# A nanobody against the Mannheimia terminase small subunit

The target, the terminase small subunit from Mannheimia: MPRIRTETLTEKQEAFCIAYLECGNILKAYQSVNTGSMKPHSMRARASEMMNDYRVFNELKQLIRARKAKGERLPKFRKGSLMAEWLESNNLKNDP

The starting nanobody, numbered sequentially like the target: QVQLQESGGGLVQAGGSLRLTCALSERISSSNAMGWFRQPPGKEREFVASLFVNHGLTHYTDSVKGRFTISRDNAENTLYLQMNSLKTEDTAVYYCAAGRSFDLVDEEDYDYWGQGTQVTVSS

Co-folded model of the target and the binder:
């Protein structure tokens, strides 16, 4: 297995990573894994906390590298986002 | 509550340099996002540069790439904007901002704002 993630991620964190790599939008991904009633301001704060967790970001990096190794395309990430800047700095953007 | 105060603005000749400083009243947590915005005369405030503090990654609007550098000094709780090769179109009120954002180009992504400092670039 190319990565170790079992005891370092919750089911919610894992589901978030999958959703984010599908849609490229942090808030939309967080909303998809959070079925509770929550005010929009609290939702943004929780989504930000999810994305800033090193375990979550490290999992995203691993999943991205695995998808690129298989020749798979990534979703379009929002310009100026953490993921967009990380992809640029590591030369991992989609091929034209 | 975090308070931000910009300094270092002023009048400079085109081609010159300025260094803006933003003092924060307290250390922002590990999830902090920091940035600079500017409001040119008669225009809406626009994004200039951002910093993801914990990841060391930065983003710049196209018109300032290669000329401006955003940085911070965690020990001094200070954000900087080094502005080189200034042009008259860089004339604006410059604002520093901080928040717990994961997207750093929109104003809604920042929770705390300074009062602004005027930068005027003369030809």

All structures and binding outcomes here were predicted by computer, and none was measured.

## CDR3 and its neighbours

The first mutant put tyrosine in place of Arg100, threonine in place of Asp103 and isoleucine in place of Val105, all in CDR3. It ranked higher and became the current lead. Tyr100 traded a backbone hydrogen bond to target Ser48 for packing against Ala45 and Ser48. Thr103 gave up a salt bridge to target Arg78 but lay against Arg78, Gly80 and Ser81, while the larger Ile105 settled onto target Lys79. Better packing may have outweighed the lost charge pairs, which included framework Asp62 with target Lys79.

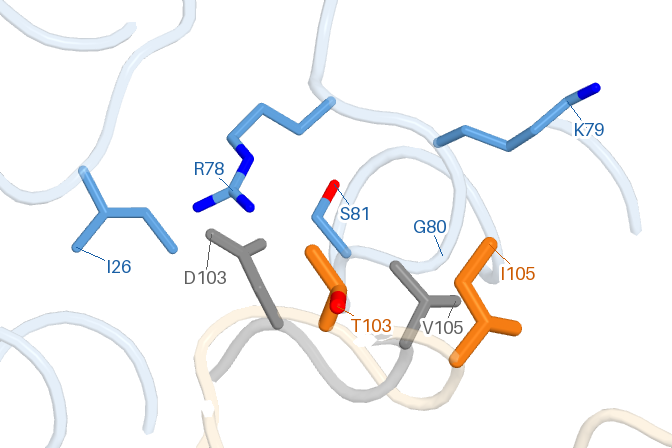
Thr103 and Ile105 near target Arg78 through Ser81, with old side chains gray, new ones orange and target residues blue. These views use one predicted model apiece and draw its polar contacts as dashes; the discussion ignores those that don't recur across predictions.

Next came threonine in place of His55 in CDR2, with glutamate in place of Asp106 and serine in place of Asp111 in CDR3. Predicted binding was far weaker, and no reliable pose emerged. His55 had hydrogen-bonded to the backbone of target Asn52 and touched Tyr54, Phe57 and Leu82, a reach threonine probably lacked. Lengthening Asp106 might also have disturbed its salt bridge to target Arg78; Asp111 had only grazed the target.

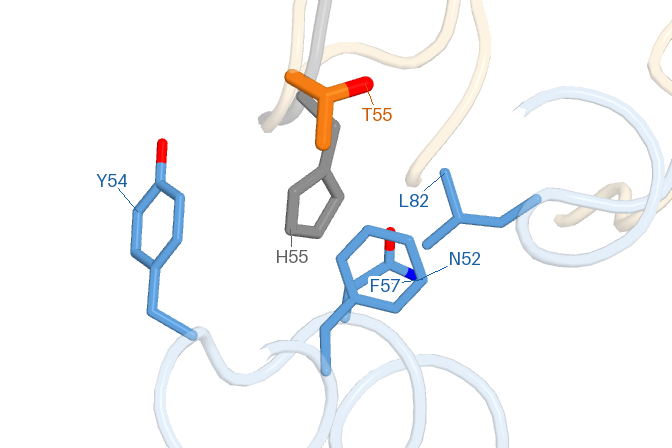
Thr55, laid onto the earlier pose, near target Asn52, Tyr54, Phe57 and Leu82.

With phenylalanine in place of both Leu57 in CDR2 and Ser101 in CDR3, the mutant ranked lower. Binder Phe57 added target Leu82 to leucine's partners, Glu85 and Trp86, and Phe101 reached target Ser48, Met51 and Leu82. However, binder His59 stopped packing against target Glu85, and binder Phe102 left target Leu27. The rings may have displaced their neighbours.

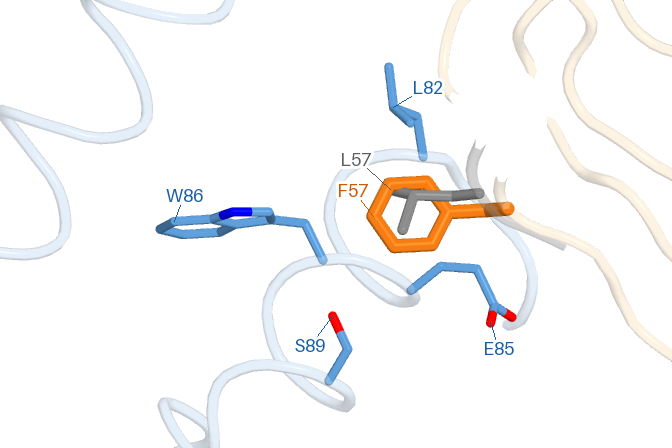
Phenylalanine in place of Leu57, near target Leu82, Glu85 and Trp86.

Aspartate in place of Phe102, with tryptophan in place of Ile105, was predicted to be very harmful, leaving the pose uncertain. Phe102 had nestled among target Ile26, Leu27, Arg44, Ala47 and Ser48, a largely nonpolar site likely to resist a carboxylate. Tryptophan may also have crowded target Lys79.

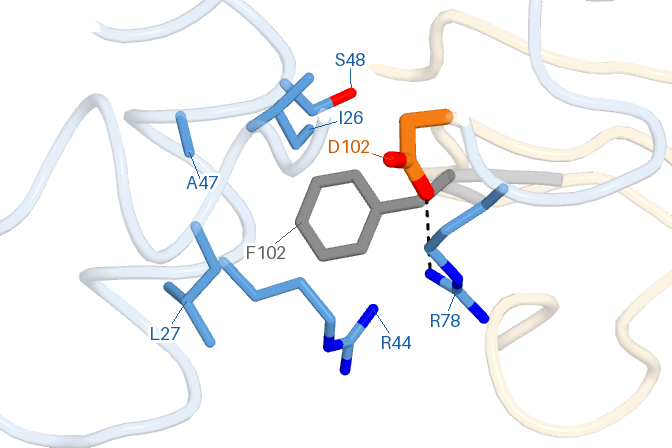
Aspartate in place of Phe102, near target Ile26, Leu27, Arg44 and Ala47.

Threonine in place of Phe52 in CDR2, plus leucine in place of Tyr100, ranked far lower, without a dependable pose. Phe52 had covered target Ser81 and Leu82, which a small polar residue would probably do poorly. Leucine's effect beside target Ala45 and Ser48 could not be separated out.

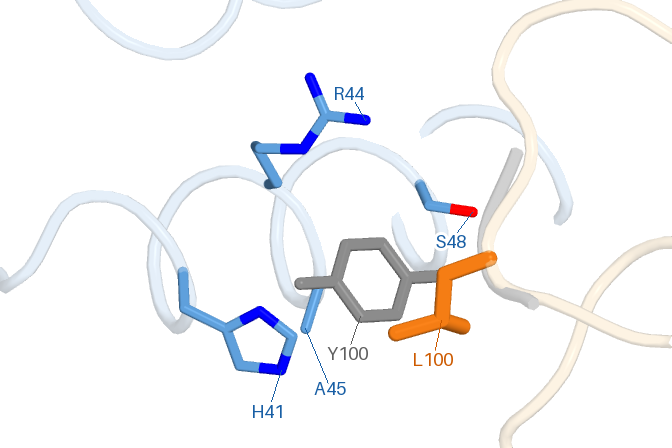
Leucine in place of Tyr100, near target Arg44, Ala45 and Ser48.

## CDR1 and the surrounding loops

A mutant with phenylalanine in place of Ser31 in CDR1 and tyrosine in place of Asp109 in CDR3 was far inferior by the score. Its placement was unresolved. Ser31 had made no lasting contact, but Asp109 had formed a salt bridge with target Arg44, which neutral tyrosine could not reproduce.

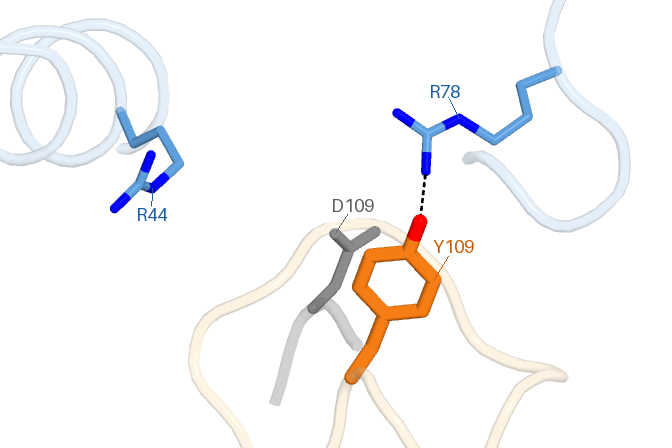
Tyrosine in place of Asp109, near target Arg44 and Arg78.

Threonine in place of Ser31 then accompanied aspartate in place of Phe102. Predicted binding was again far weaker, with no convincing pose. Since the CDR1 swap was mild, suspicion fell on the loss of the ring beside target Ile26 and Leu27.

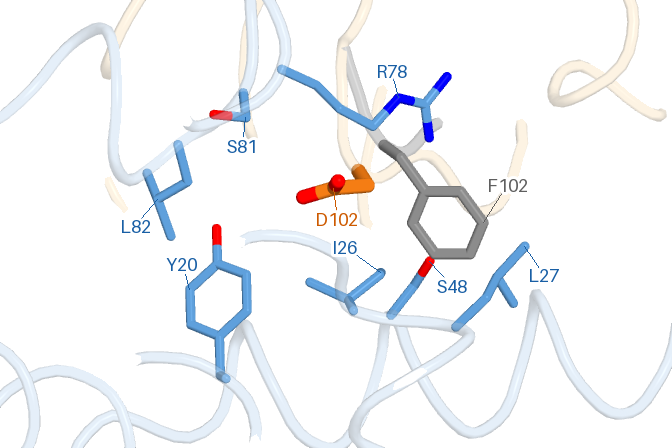
Aspartate in place of Phe102, near target Ile26, Leu27 and Ser48.

Arginine in place of Ser31, leucine in place of His55 and aspartate in place of Tyr100 together ranked far lower. No pose could be trusted. Leucine's side chain could not supply histidine's hydrogen bond to target Asn52, although either new charge might also have contributed.

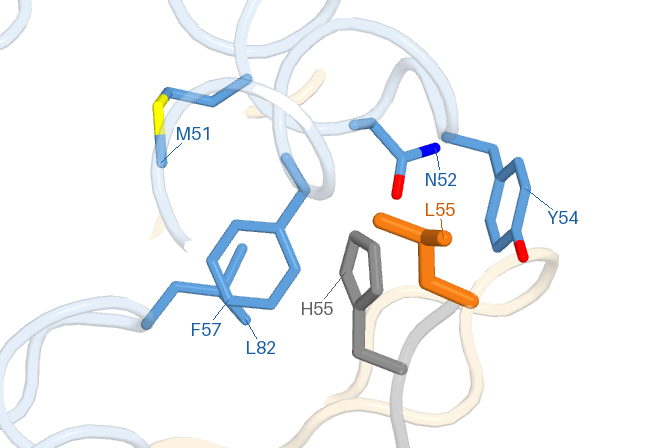
Leucine in place of His55, near target Asn52, Tyr54, Phe57 and Leu82.

## CDR2 and the helix around target Ser48

Glycine in place of His55, with phenylalanine in place of Leu57, was predicted to be severely harmful and gave no firm pose. An earlier mutant with that phenylalanine had still docked, which pointed to the missing histidine ring against target Tyr54, Phe57 and Leu82.

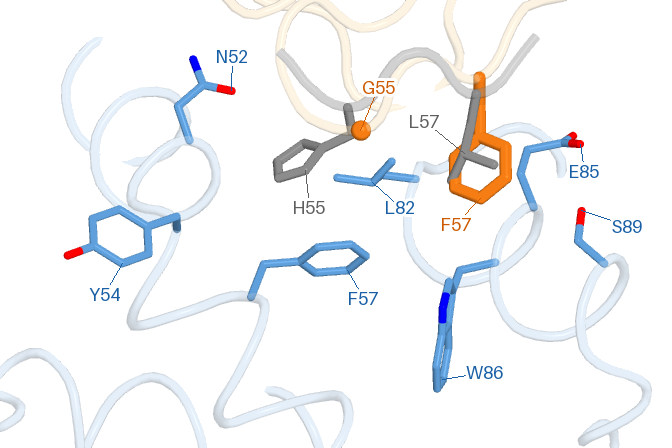
Binder Gly55 and Phe57 near target Asn52, Tyr54, Phe57, Leu82 and Trp86.

With glutamate in place of Met34 in CDR1 and arginine in place of Asn54 in CDR2, predicted binding was stronger, and this mutant became the current lead. Arg54 kept asparagine's packing and backbone hydrogen bond with target Tyr54. Its long, positive side chain added a salt bridge to target Glu49 and a hydrogen bond to the backbone of target Asn52. Position 34 made no steady contact either way, so arginine was the likelier cause.

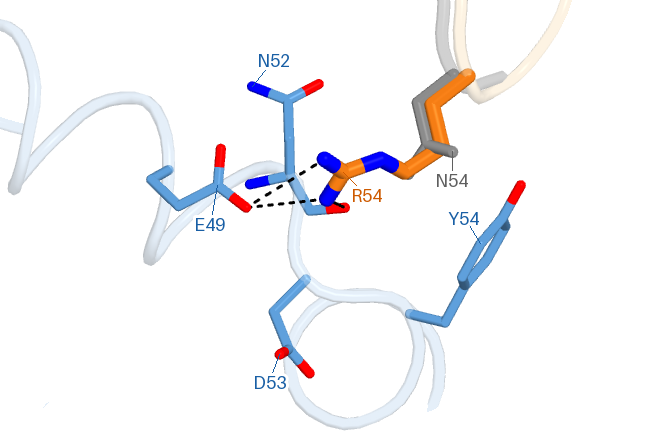
Arginine in place of Asn54, near target Glu49, Asn52 and Tyr54.

Asparagine in place of Tyr100 and glycine in place of Ser101 proved superior by the score, and both swaps entered the current lead. Tyr100 had by then been touching target Ala45, with a backbone hydrogen bond to Arg44, while Ser101 only brushed the helix. Both new residues made backbone hydrogen bonds to target Ser48, and binder Leu57 gained contact with target Phe57. Smaller side chains perhaps let the loop sit closer.

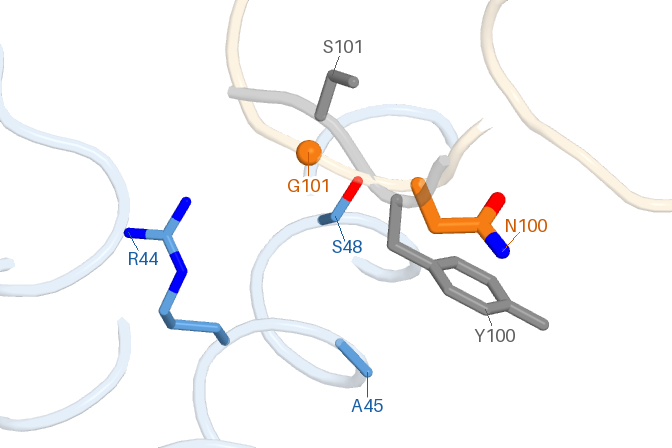
Asn100 and Gly101 near target Arg44, Ala45 and Ser48.

Leucine in place of Phe52, with proline in place of Gly101, ranked far lower, and the pose became doubtful. Proline lacks a backbone NH and restricts the chain, so it may have broken the bond to target Ser48. Leucine may also have covered target Ser81 and Leu82 less well.

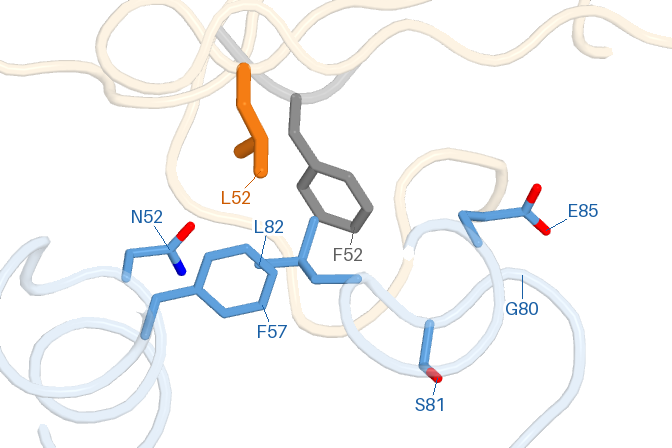
Leucine in place of Phe52, near target Ser81 and Leu82.

## CDR3, CDR2 and the loop around target Arg78

Glutamine in place of both Gly101 and Asp109 made predicted binding far weaker. Positions 100 and 101 lost their backbone bonds to target Ser48, and Gln109 lost the salt bridge to target Arg44, merely skimming Arg78. Added bulk and lost charge were both plausible causes.

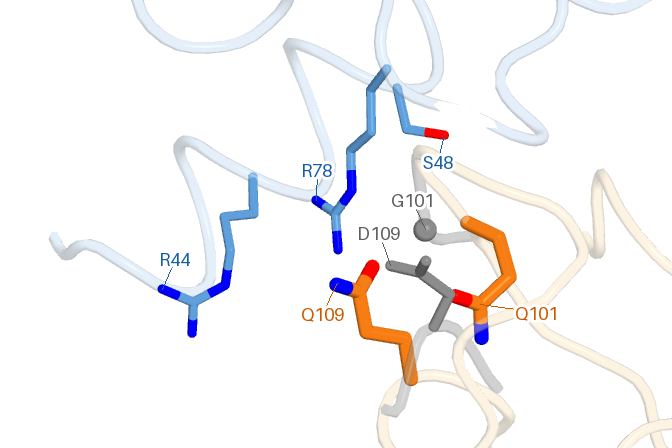
Gln101 and Gln109 near target Arg44, Ser48 and Arg78.

Tryptophan in place of Phe102 and arginine in place of Leu104 ranked much lower, with no credible pose. The larger ring may have overfilled the site at target Ile26 and Leu27. Leu104 had bonded backbone to backbone with target Gly80, and arginine brought positive charge near an already basic loop.

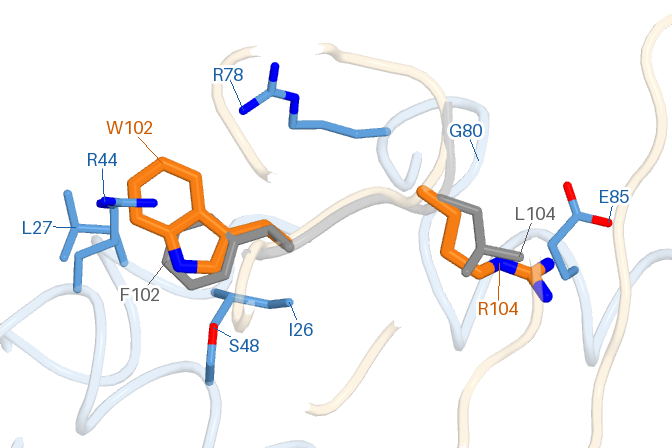
Trp102 and Arg104 near target Ile26, Leu27, Arg78 and Gly80.

Glutamine in place of Asn32 in CDR1, with tyrosine in place of Thr103, was far inferior by the score. Gln32 kept its hydrogen bond to target Ser48 and added one to Asn52, while Tyr103 stayed on target Arg78 but exchanged Gly80 for Ser81. The larger residues apparently shifted the fit, since binder Arg54 lost target Glu49 and binder Gly101 lost its bond to target Ser48.

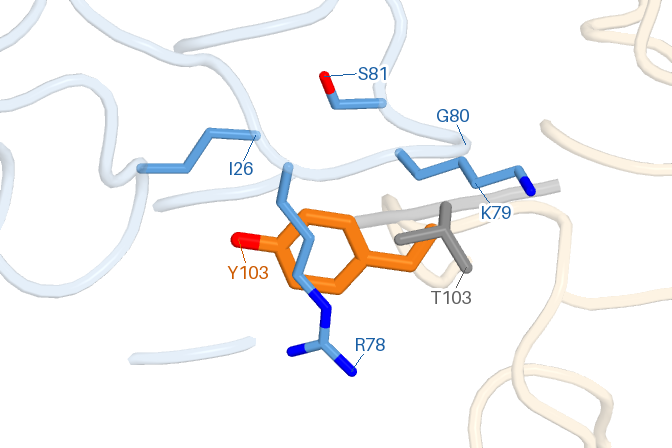
Tyrosine in place of Thr103, near target Arg78, Gly80 and Ser81.

Restoring asparagine in place of Arg54 and aspartate in place of Thr103 was predicted to be very harmful. Asp103 regained its salt bridge to target Arg78 but lost threonine's packing. Asn54 held no stable contact, and the bonds from binder His55 and Gly101 to target Asn52 and Ser48 disappeared. The recovered charge pair seemingly could not compensate.

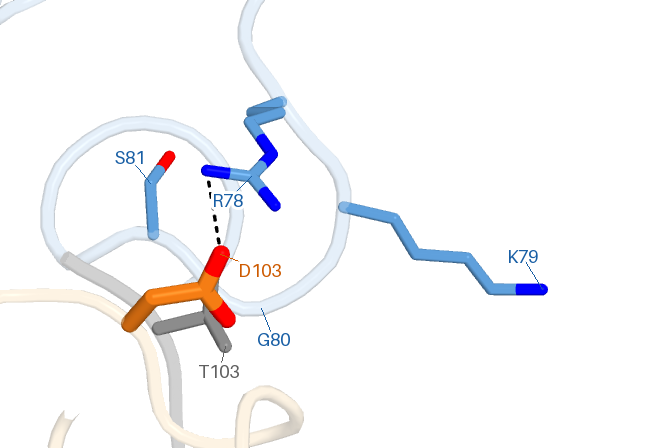
Aspartate in place of Thr103, near target Arg78 and Gly80.

Methionine in place of Phe52 and leucine in place of His55 ranked far lower, leaving no well-defined pose. Both rings had rested on target Leu82, and nonpolar character alone was apparently insufficient to replace their shapes and histidine's hydrogen bond.

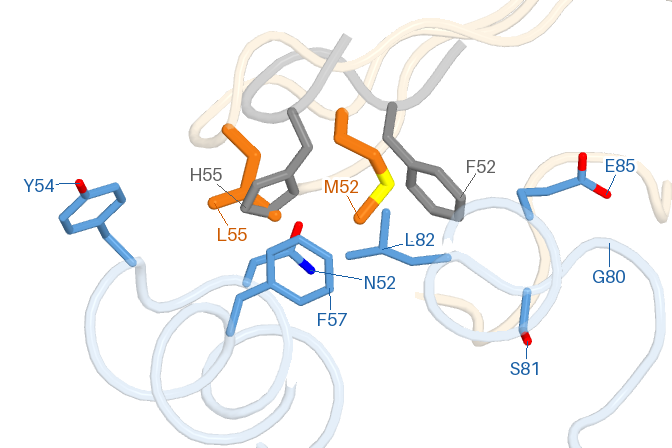
Met52 and Leu55 near target Asn52, Phe57, Ser81 and Leu82.

## The whole interface

The best design carried Glu34, Arg54, Asn100, Gly101, Thr103 and Ile105. It ranked far higher than the start, with a confidently predicted interface.

Its sequence: QVQLQESGGGLVQAGGSLRLTCALSERISSSNAEGWFRQPPGKEREFVASLFVRHGLTHYTDSVKGRFTISRDNAENTLYLQMNSLKTEDTAVYYCAAGNGFTLIDEEDYDYWGQGTQVTVSS

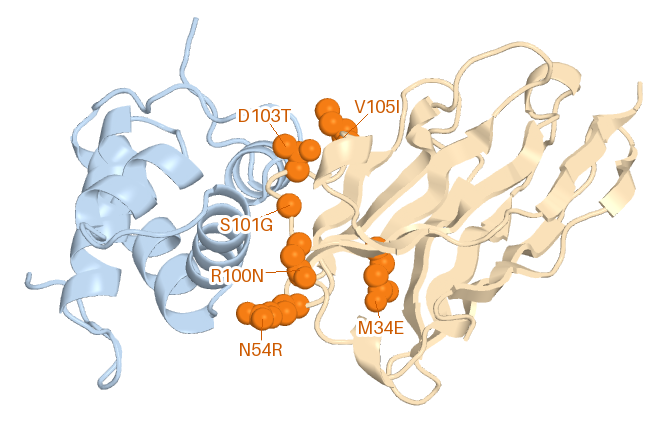
The final complex, with the target pale blue, the binder pale orange and changed side chains as orange spheres.

Although swaps were always tested in groups, the predictions favored a consistent pattern. In CDR2, they favored rings at binder Phe52 and His55 against target Leu82, with histidine also bonding to target Asn52. Binder Arg54 supplied a long positive side chain for target Glu49, while binder Leu57 and His59 met the helix bearing target Glu85.

In CDR3, they favored compact Asn100 and Gly101 with their backbones at target Ser48, and Phe102 against target Ile26 and Leu27. Modestly sized Thr103 and Ile105 packed along the target's Arg78–Gly80 loop, and acidic Asp106 and Asp109 paired with target Arg78 and Arg44.

The predictions argued against replacing Phe52, His55 or Phe102, neutralizing Asp109, or adding bulk at binder positions 101 and 103. Extra local contacts tended not to pay when established ones were lost elsewhere.